Biochemist: The target is a bacterial AMP-activated protein kinase glycogen-binding domain-containing protein: MLTMKKNGNRVWVTFTFSPTYSVEDVAVSGEWNEWKEEPMKQKKNGDYYITKILRAGDSFQFGYKVNQNDWLTEEACPSVPTVYASQNSLLTL

The starting antibody Fv, numbered sequentially along its heavy (HC) and light (LC) chains, is: VH: QVQLQQSGPRLVRPSQTLSLTCAISGDSITNRNFAWSWIRQSPSRGLEWLGRTHYYNSWSNKYAVSVESRITVNPDTSRNQFTLQLNSVTPEDTALYYCARAVFGGPSPGVLDYWGQGTLVTVSS VL: QSALTQPASVSGSPGQSITISCTGTSSDKGLINDVHWYQQHPDKAPKVLLYEVTKRASGVSSRFSGSKSGNTASLTISGLQAEDQADYHCQSIDDDLRLVFGGGTKLTVL

Here is the predicted structure of the unmutated complex.
């Protein structure tokens, strides 16, 4: 799930991952920092979240790394294909 | 259908600059999903990643620590090719040099899925 | 010294199974999570066999399989054939987004 707050040329994007199975960690990985994995914080309700400040007018491919192994896309975003029949989410700001 | 075609001299004198070119067909050098890399291979060190160039809004380069003071990877968008320049070579730079396309991001970061044919470069007086 | 350690050589007879290990150091967390494997025949460029530890590249026989346990990734070749005689390289990406190769393993089919 994504929520966005635009402020001038910047967009405050909050990524929220709600686990549907046993999850010990979640990281977001995307084009904004050359795909470096960034650990997400866990809320009391079990959801994981992170807020990024990104430039309006840019687009970013990304995904979630779950339990250091599973690659999952964001349901709120269109998906784009990658190599090996995998998919990335596409965030357009 | 992606092909990487290498060219460049095979003999270089010590202290000179090693310069190789990799021409890309079947893909664009500005494809944001891939980085364009140089790797070398020698009997004593095996495969050794040297560096890459990657385009996303601007060019970004990353180099191996062992060569970062001597290496430059230059993209050429108009010719859809990229070059390796390695300055101040010694006989220890004698190796088989490859260019390769690397997956840049997603679930398979760093997979080298297409390789050039290789160029054996000898550094000798 | 590579951050990924492979045995220099392994050997096996046709029909046997062999395993090639790729062991990471503790200096780069998660290095083993993203291991890729390449096969290289003499006078040829390396070719991807497995990616993301276990996934086979297009056209790769199911005789090739990968796994990981602890700080070690493994490539297993079952039903060994003469054509499997080659060099095998493991590779990953470190925390600074630099690519890292193992030292390579020469497989001899007896």
């Amino acid at each position: 799930m994504l929520t966005m707050k635009k402020n001038g040329n910047r967009v405050w994007v909050t990524f929220t991952f709600s686990p549907t199975y046993s999850v010990e960690d979640v990281a977001v990985s995307g084009e904004w920092n050359e795909w470096k994995e960034e650990p997400m914080k866990q809320k009391k309700n079990g959801d994981y979240y992170i807020t990024k400040i990104l430039r309006a007018g840019d687009s970013f491919q990304f995904g979630y790394k779950v339990n250091q192994n599973d690659w999952l896309t964001e349901e709120a975003c269109p998906s784009v294909p990658t190599v090996y029949a995998s998919q990335n989410s596409l965030l357009t700001l | 259908q992606v092909q990487l075609q290498q060219s460049g001299p095979r003999l270089v004198r010590p202290s000179q600059t090693l310069s190789l070119t990799c021409a890309i067909s079947g893909d664009s050098i500005t494809n944001r999903n891939f980085a364009w890399s140089w790797i070398r291979q020698s009997p004593s060190r095996g495969l050794e990643w040297l560096g890459r160039t990657h385009y996303y809004n601007s060019w970004s380069n990353k180099y191996a620590v062992s060569v970062e003071s001597r290496i430059t990877v230059n993209p050429d968008t108009s010719r859809n090719q990229f070059t390796l320049q390695l300055n101040s070579v010694t006989p220890e730079d004698t190796a088989l040099y490859y260019c390769a396309r690397a997956v840049f991001g997603g679930p398979s970061p760093g997979v080298l899925d297409y390789w050039g044919q290789g160029t054996l470069v000898t550094v000798s007086s | 010294q590579s951050a990924l350690t492979q045995p220099a050589s392994v050997s096996g007879s046709p029909g046997q199974s062999i395993t090639i290990s790729c062991t990471g150091t503790s200096s780069d967390k998660g290095l083993i999570n993203d291991v890729h494997w390449y096969q290289q025949h003499p006078d040829k460029a390396p070719k991807v066999l497995l990616y993301e530890v276990t996934k086979r590249a297009s056209g790769v026989s199911s005789r090739f399989s990968g796994s990981k346990s602890g700080n070690t990734a493994s490539l297993t070749i079952s039903g060994l054939q003469a054509e499997d005689q080659a060099d095998y390289h493991c590779q990953s990406i470190d925390d600074d987004l630099r690519l890292v190769f193992g030292g390579g393993t020469k497989l001899t089919v007896l």

Structural biologist: All structures and outcomes here come from computation, with nothing measured experimentally.

Biochemist: HC Ser60 hydrogen-bonds to target Glu34. With S60T, would you call the candidate a stronger or weaker binder?

Structural biologist: Neither; predicted binding is comparable, so we keep the starting design. Threonine rests against Glu34 without the hydrogen bond, apparently an even trade.

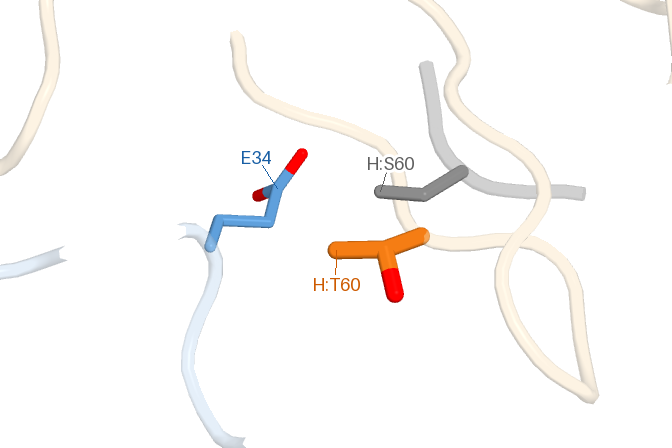
HC S60T beside target Glu34, with the old side chain gray, the new one orange and the target blue. Dashes in these pictures mark polar contacts in a single prediction; only those that persist from model to model count as bonds in the text.

Biochemist: HC Arg32 forms a salt bridge with target Glu31 and hydrogen-bonds to the backbone of target Ser59. HC Gly105 grazes target Trp35, and HC Pro107 lies against target Trp71 and Ser86. Would R32S, G105Y and P107Q together help or hurt?

Structural biologist: Hurt badly, the prediction says. This candidate cannot be placed reliably on the target, so its contacts are unknown and no single change can be blamed.

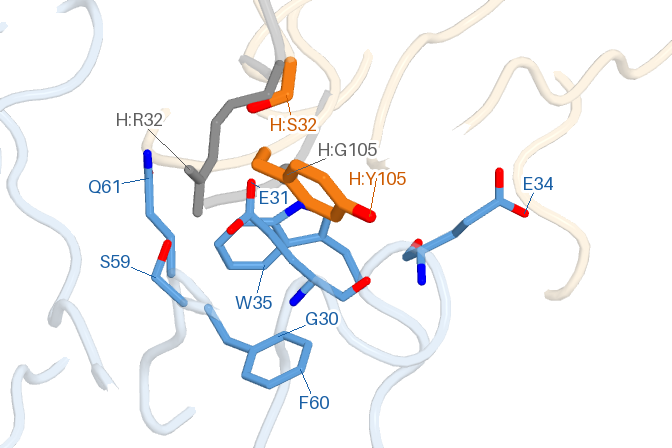
HC R32S and G105Y laid onto the earlier pose, near target Glu31, Trp35 and Ser59.

Biochemist: HC Pro109, in CDR-H3, has no consistent target contact. Does binding rise after P109L?

Structural biologist: Yes, predicted binding rises, making this the best design so far. Leucine reaches target Trp35, and covering that aromatic ring probably explains the gain. Elsewhere, LC Lys68 gains a hydrogen bond to target Asn69, and LC Asp96 a salt bridge with target Lys36.

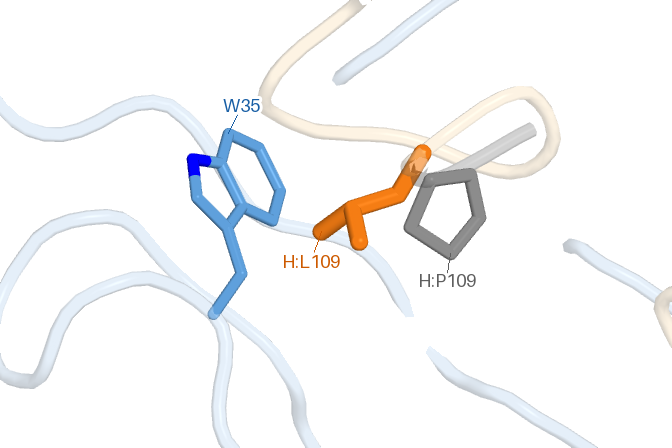
HC P109L beside target Trp35.

Biochemist: HC Tyr56 contacts target Glu31, Phe60 and the Ser59 backbone, and HC Val111 touches target Tyr84. LC Asp34 pairs with target Lys65 but sits near the target's like-charged Glu37. Might HC Y56N and V111L with LC D34W bind more poorly?

Structural biologist: No; predicted binding is similar, and the changes are left behind. HC Asn56 has only a hydrogen bond to Glu31, and HC Leu111 stays on Tyr84. LC Trp34 loses the salt bridge but touches Lys65 and hydrogen-bonds to Glu37. Gains and losses may cancel.

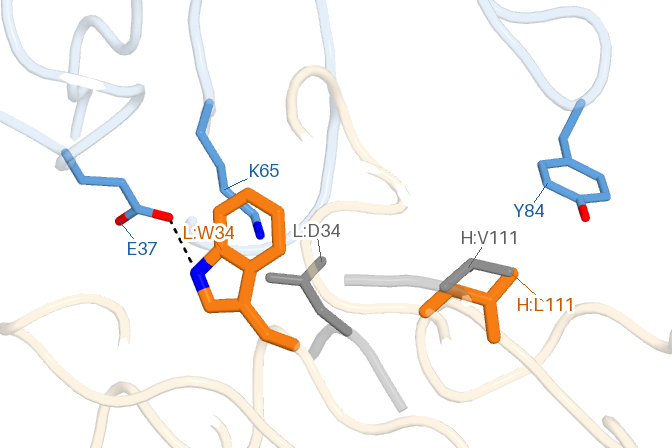
LC D34W and HC V111L with target Glu37, Lys65 and Tyr84.

Biochemist: HC Ser108 rests on target Tyr84, while LC Gly30 has no regular partner. Would HC S108P with LC G30K give a stronger or weaker binder?

Structural biologist: Stronger, as modelled, and both carry forward. HC Pro108 stays on Tyr84, and LC Lys30 makes no lasting contact here. HC His54 gains a hydrogen bond to target Glu34, and the HC Gly105 backbone one to target Asn88, though some other contacts go. Proline may steady CDR-H3, but neither change is tested alone.

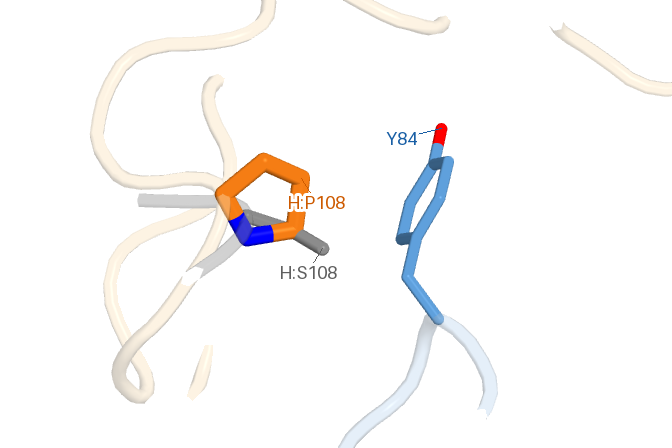
HC S108P beside target Tyr84.

Biochemist: HC Pro107 sits on target Trp71, and HC Leu109 on target Trp35. Would P107I with L109W help or hurt?

Structural biologist: Hurt, with a large predicted loss. Both replacements keep their partners, but HC His54 loses target Glu34 and HC Tyr56 comes away from target Glu31. Extra bulk in CDR-H3 may displace the neighboring CDR-H2.

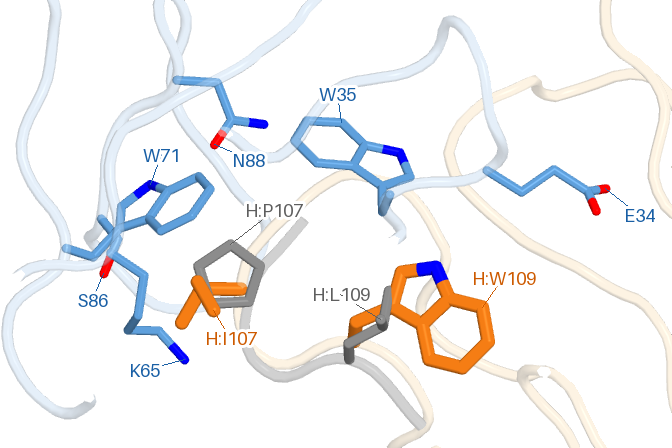
HC P107I and L109W near target Glu34, Trp35 and Trp71.

Biochemist: Back to HC Ser60 and its hydrogen bond to target Glu34. Does binding rise after S60D?

Structural biologist: No, it is predicted to fall. Aspartate loses the hydrogen bond and puts a negative charge against Glu34, so repulsion is the likely cause.

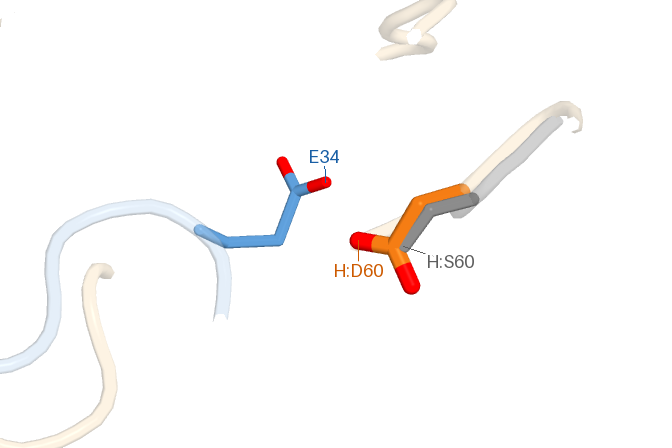
HC S60D beside target Glu34.

Biochemist: LC Asp96 now only brushes target Lys36. Might LC D96S, combined with that same HC S60D, bind more poorly than the best design so far?

Structural biologist: Yes, poorer binding is expected. HC Asp60 still faces target Glu34, and LC Ser96 has no steady partner. Removing the light-chain acid does not appear to offset the repulsion.

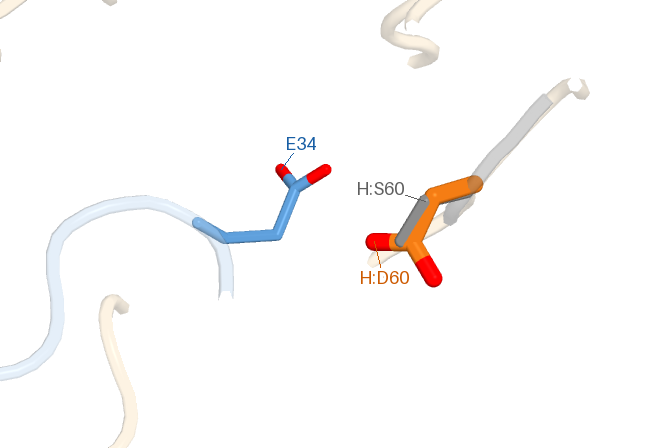
HC S60D in the paired candidate, beside target Glu34.

Biochemist: HC Gly106 lightly touches target Trp35 and Asn88, LC Asn33 hydrogen-bonds to target Gln68, and HC Ser60 to target Glu34. Is a candidate with HC S60K, HC G106K and LC N33S stronger or weaker?

Structural biologist: Much weaker, by prediction. HC Lys60 lies against Glu34, and LC Ser33 loses the bond to Gln68. HC Lys106 reaches target Trp35 and Trp71 and forms a salt bridge with target Glu37, but approaches the target's positive Lys65. HC Gly105 also loses its bond to Asn88. Crowding around the loop may contribute, though the effects cannot be separated.

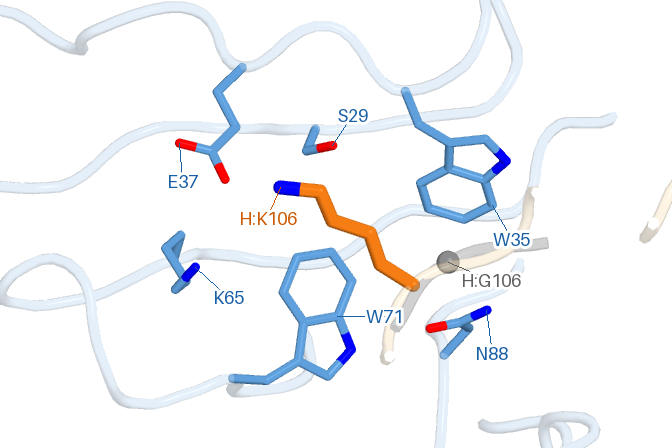
HC G106K among target Trp35, Glu37, Lys65, Trp71 and Asn88.

Biochemist: HC Pro107 contacts target Trp71, and LC Asp34 sits by target Lys65 and Glu37. Would HC P107W with LC D34E help or hurt?

Structural biologist: It is predicted to hurt. HC Trp107 keeps Trp71 and adds packing and a backbone hydrogen bond with target Ser86, while LC Glu34 keeps the same charged neighbors. These contacts don't explain the loss.

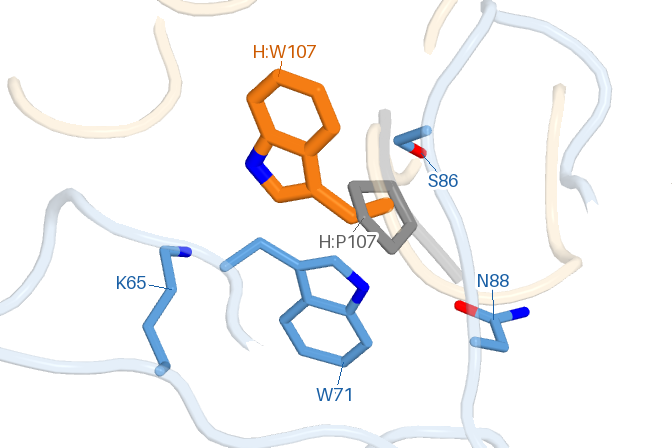
HC P107W near target Trp71 and Ser86.

Biochemist: LC Lys29 makes no sustained contact with the target. Does binding rise after K29V?

Structural biologist: No, computed binding stays flat, so lysine remains. Valine finds no partner either, which probably explains the indifference.

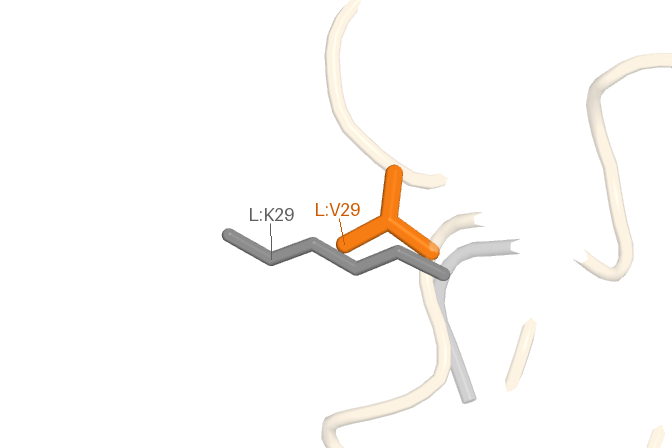
LC K29V, with no target residue near enough to draw.

Biochemist: HC Gly106 skims target Trp35 and Asn88, next to HC Pro107 on target Trp71. Might G106I with P107V bind more poorly?

Structural biologist: Yes, far poorer binding is expected. There is no trustworthy pose from which to read contacts. Adjacent beta-branched residues may be unable to adopt the turn that glycine and proline allow.

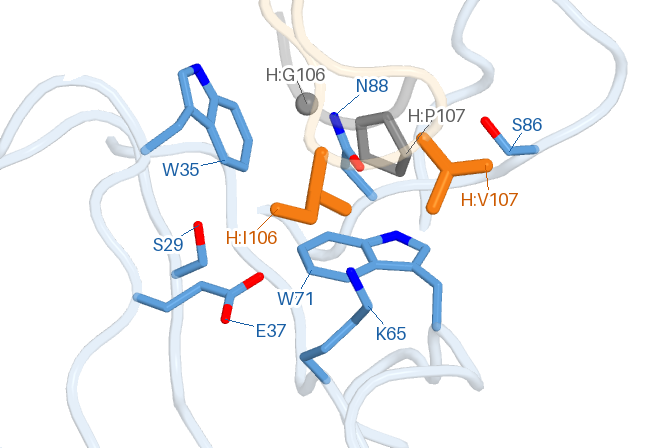
HC G106I and P107V with target Trp35, Trp71 and Asn88.

Biochemist: LC Asp95 just reaches target Lys36. Would D95Y make a stronger or weaker binder?

Structural biologist: Neither; the prediction is comparable, and aspartate stays. Tyrosine only grazes target Lys36 and Glu37, probably burying too little surface to matter.

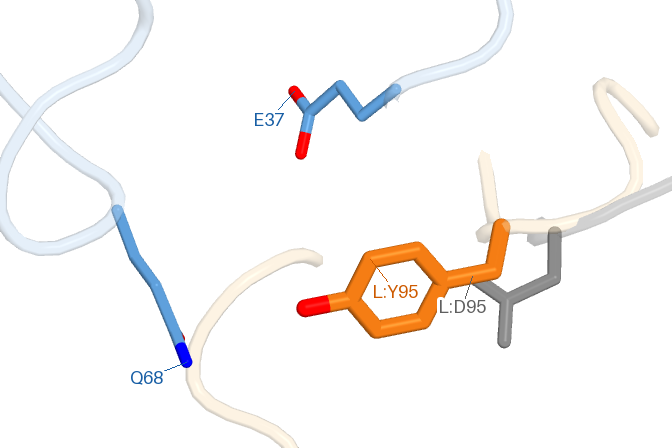
LC D95Y near target Glu37 and Gln68.

Biochemist: Take HC Gly106 alone, with its slight contact to target Trp35 and Asn88. Would G106Y help or hurt?

Structural biologist: Hurt severely, as modelled. Tyrosine lies against target Trp35, Lys65 and Trp71 and makes hydrogen bonds to Lys65 and, through its backbone, Asn88. However, HC Gly105 loses its own bond to Asn88, as it does with G106K. I infer that the loop needs glycine's small size or backbone freedom more than added contacts.

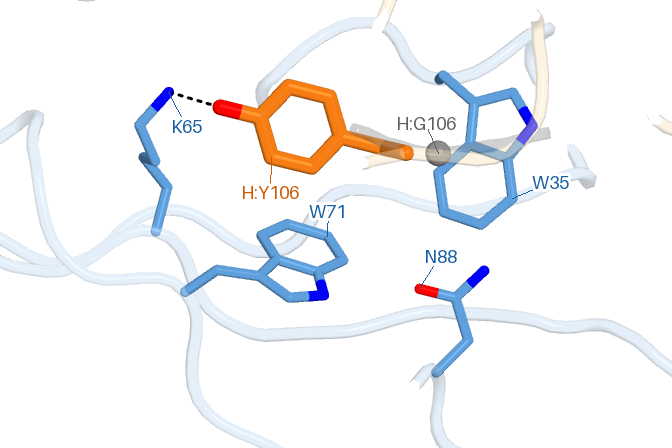
HC G106Y among target Trp35, Lys65, Trp71 and Asn88.

Biochemist: HC Asp113 hydrogen-bonds to target Tyr84, and LC Asp96 brushes target Lys36. Does binding rise after HC D113R with LC D96M?

Structural biologist: No, predicted binding falls sharply. The antibody docks differently, with HC Arg113 in a salt bridge to target Glu34 and LC Met96 lacking a stable contact. The charge reversal may upset the original arrangement, though it isn't tested alone.

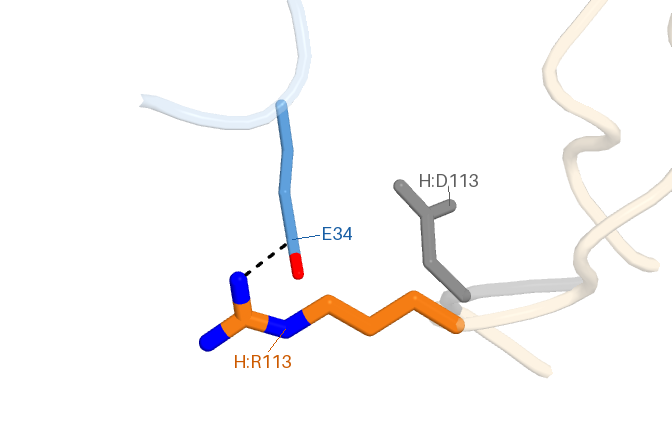
HC D113R near target Glu34, with the old binder laid onto the new pose.

Biochemist: HC Val111 now scarcely reaches target Tyr84. Might V111F bind more poorly?

Structural biologist: No; it is expected to bind better and becomes the best design so far. Phenylalanine packs against Tyr84, as HC Asp113 now does too, and LC Asn33 gains a hydrogen bond to the backbone of target Gln68. An aromatic ring probably covers Tyr84 more fully. Leucine also reaches it, but its effect is obscured by the changes accompanying it.

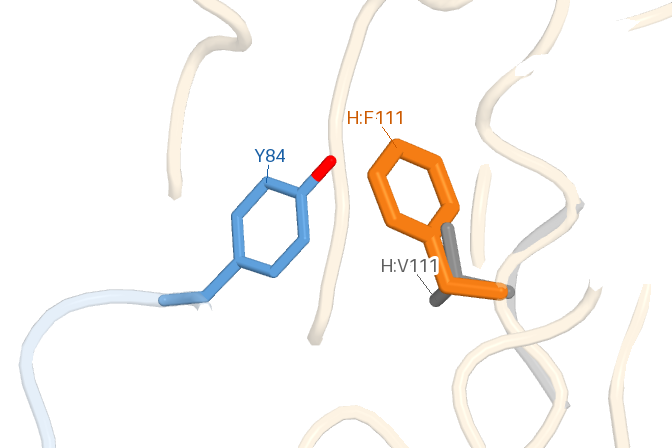
HC V111F beside target Tyr84.

Biochemist: HC Asn33 grazes target Val83, HC Ser58 has no consistent partner, and HC Ser60 hydrogen-bonds to target Glu34. Would N33Y, S58T and S60K give a stronger or weaker binder?

Structural biologist: Stronger, by prediction, and all three are kept. HC Tyr33 hydrogen-bonds to target Gln61 and lies across it and target Thr82 and Val83. HC Thr58 finds no steady contact, and HC Lys60 touches Glu34 without a salt bridge. Tyrosine's ring and hydroxyl suit that partly polar patch, but the credit belongs to the set.

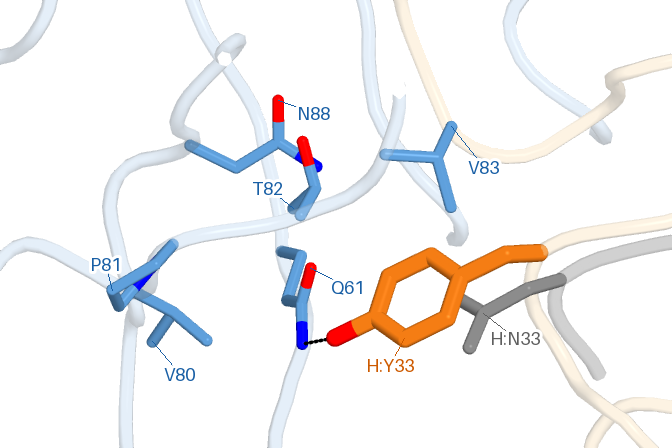
HC N33Y near target Gln61, Thr82 and Val83.

Biochemist: Which design is best overall?

Structural biologist: That one, with HC N33Y, S58T, S60K, S108P, P109L and V111F, plus LC G30K. Its interface is confidently modelled, and it is predicted to bind far better than the start: VH: QVQLQQSGPRLVRPSQTLSLTCAISGDSITNRYFAWSWIRQSPSRGLEWLGRTHYYNTWKNKYAVSVESRITVNPDTSRNQFTLQLNSVTPEDTALYYCARAVFGGPPLGFLDYWGQGTLVTVSS VL: QSALTQPASVSGSPGQSITISCTGTSSDKKLINDVHWYQQHPDKAPKVLLYEVTKRASGVSSRFSGSKSGNTASLTISGLQAEDQADYHCQSIDDDLRLVFGGGTKLTVL

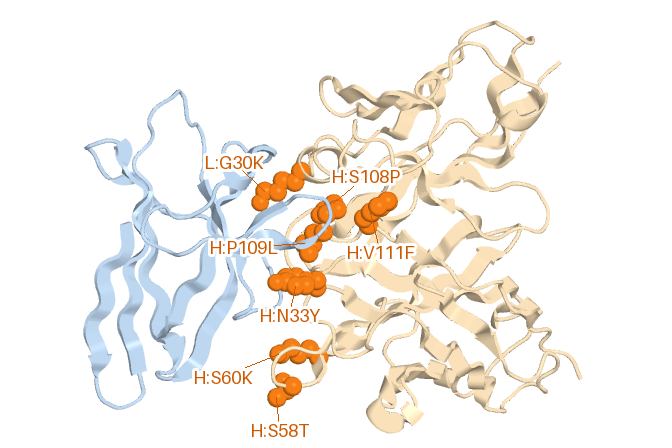
The whole final complex, with the target pale blue, the binder pale orange and the changed side chains as orange spheres.

Biochemist: What does this target want from a binder?

Structural biologist: The predictions favor a hydrophobic CDR-H3 covering the target's aromatic residues: HC Phe104 and Leu109 on target Trp35, HC Pro107 on target Trp71, and HC Pro108 and Phe111 on target Tyr84, which also hydrogen-bonds to HC Asp113. HC Leu109 and Phe111 have the clearest support, since each helps as a single change.

Around that core, the favored design places aromatic HC Tyr33 and Phe34 on target Val83, and HC His54 in a hydrogen bond with target Glu34. It also matches charges: HC Arg32 with target Glu31, LC Asp34 with target Lys65, LC Asp96 with target Lys36 and, in the final model, LC Lys30 with target Glu37.

The predictions disfavor aspartate at HC position 60 and bulky replacements for HC Gly106, even those that add contacts. Every candidate replacing HC Pro107 or Asp113 also fares worse, although always alongside other changes. They favor keeping the loop's glycine and proline while extending nearby hydrophobic side chains toward target Trp35 and Tyr84.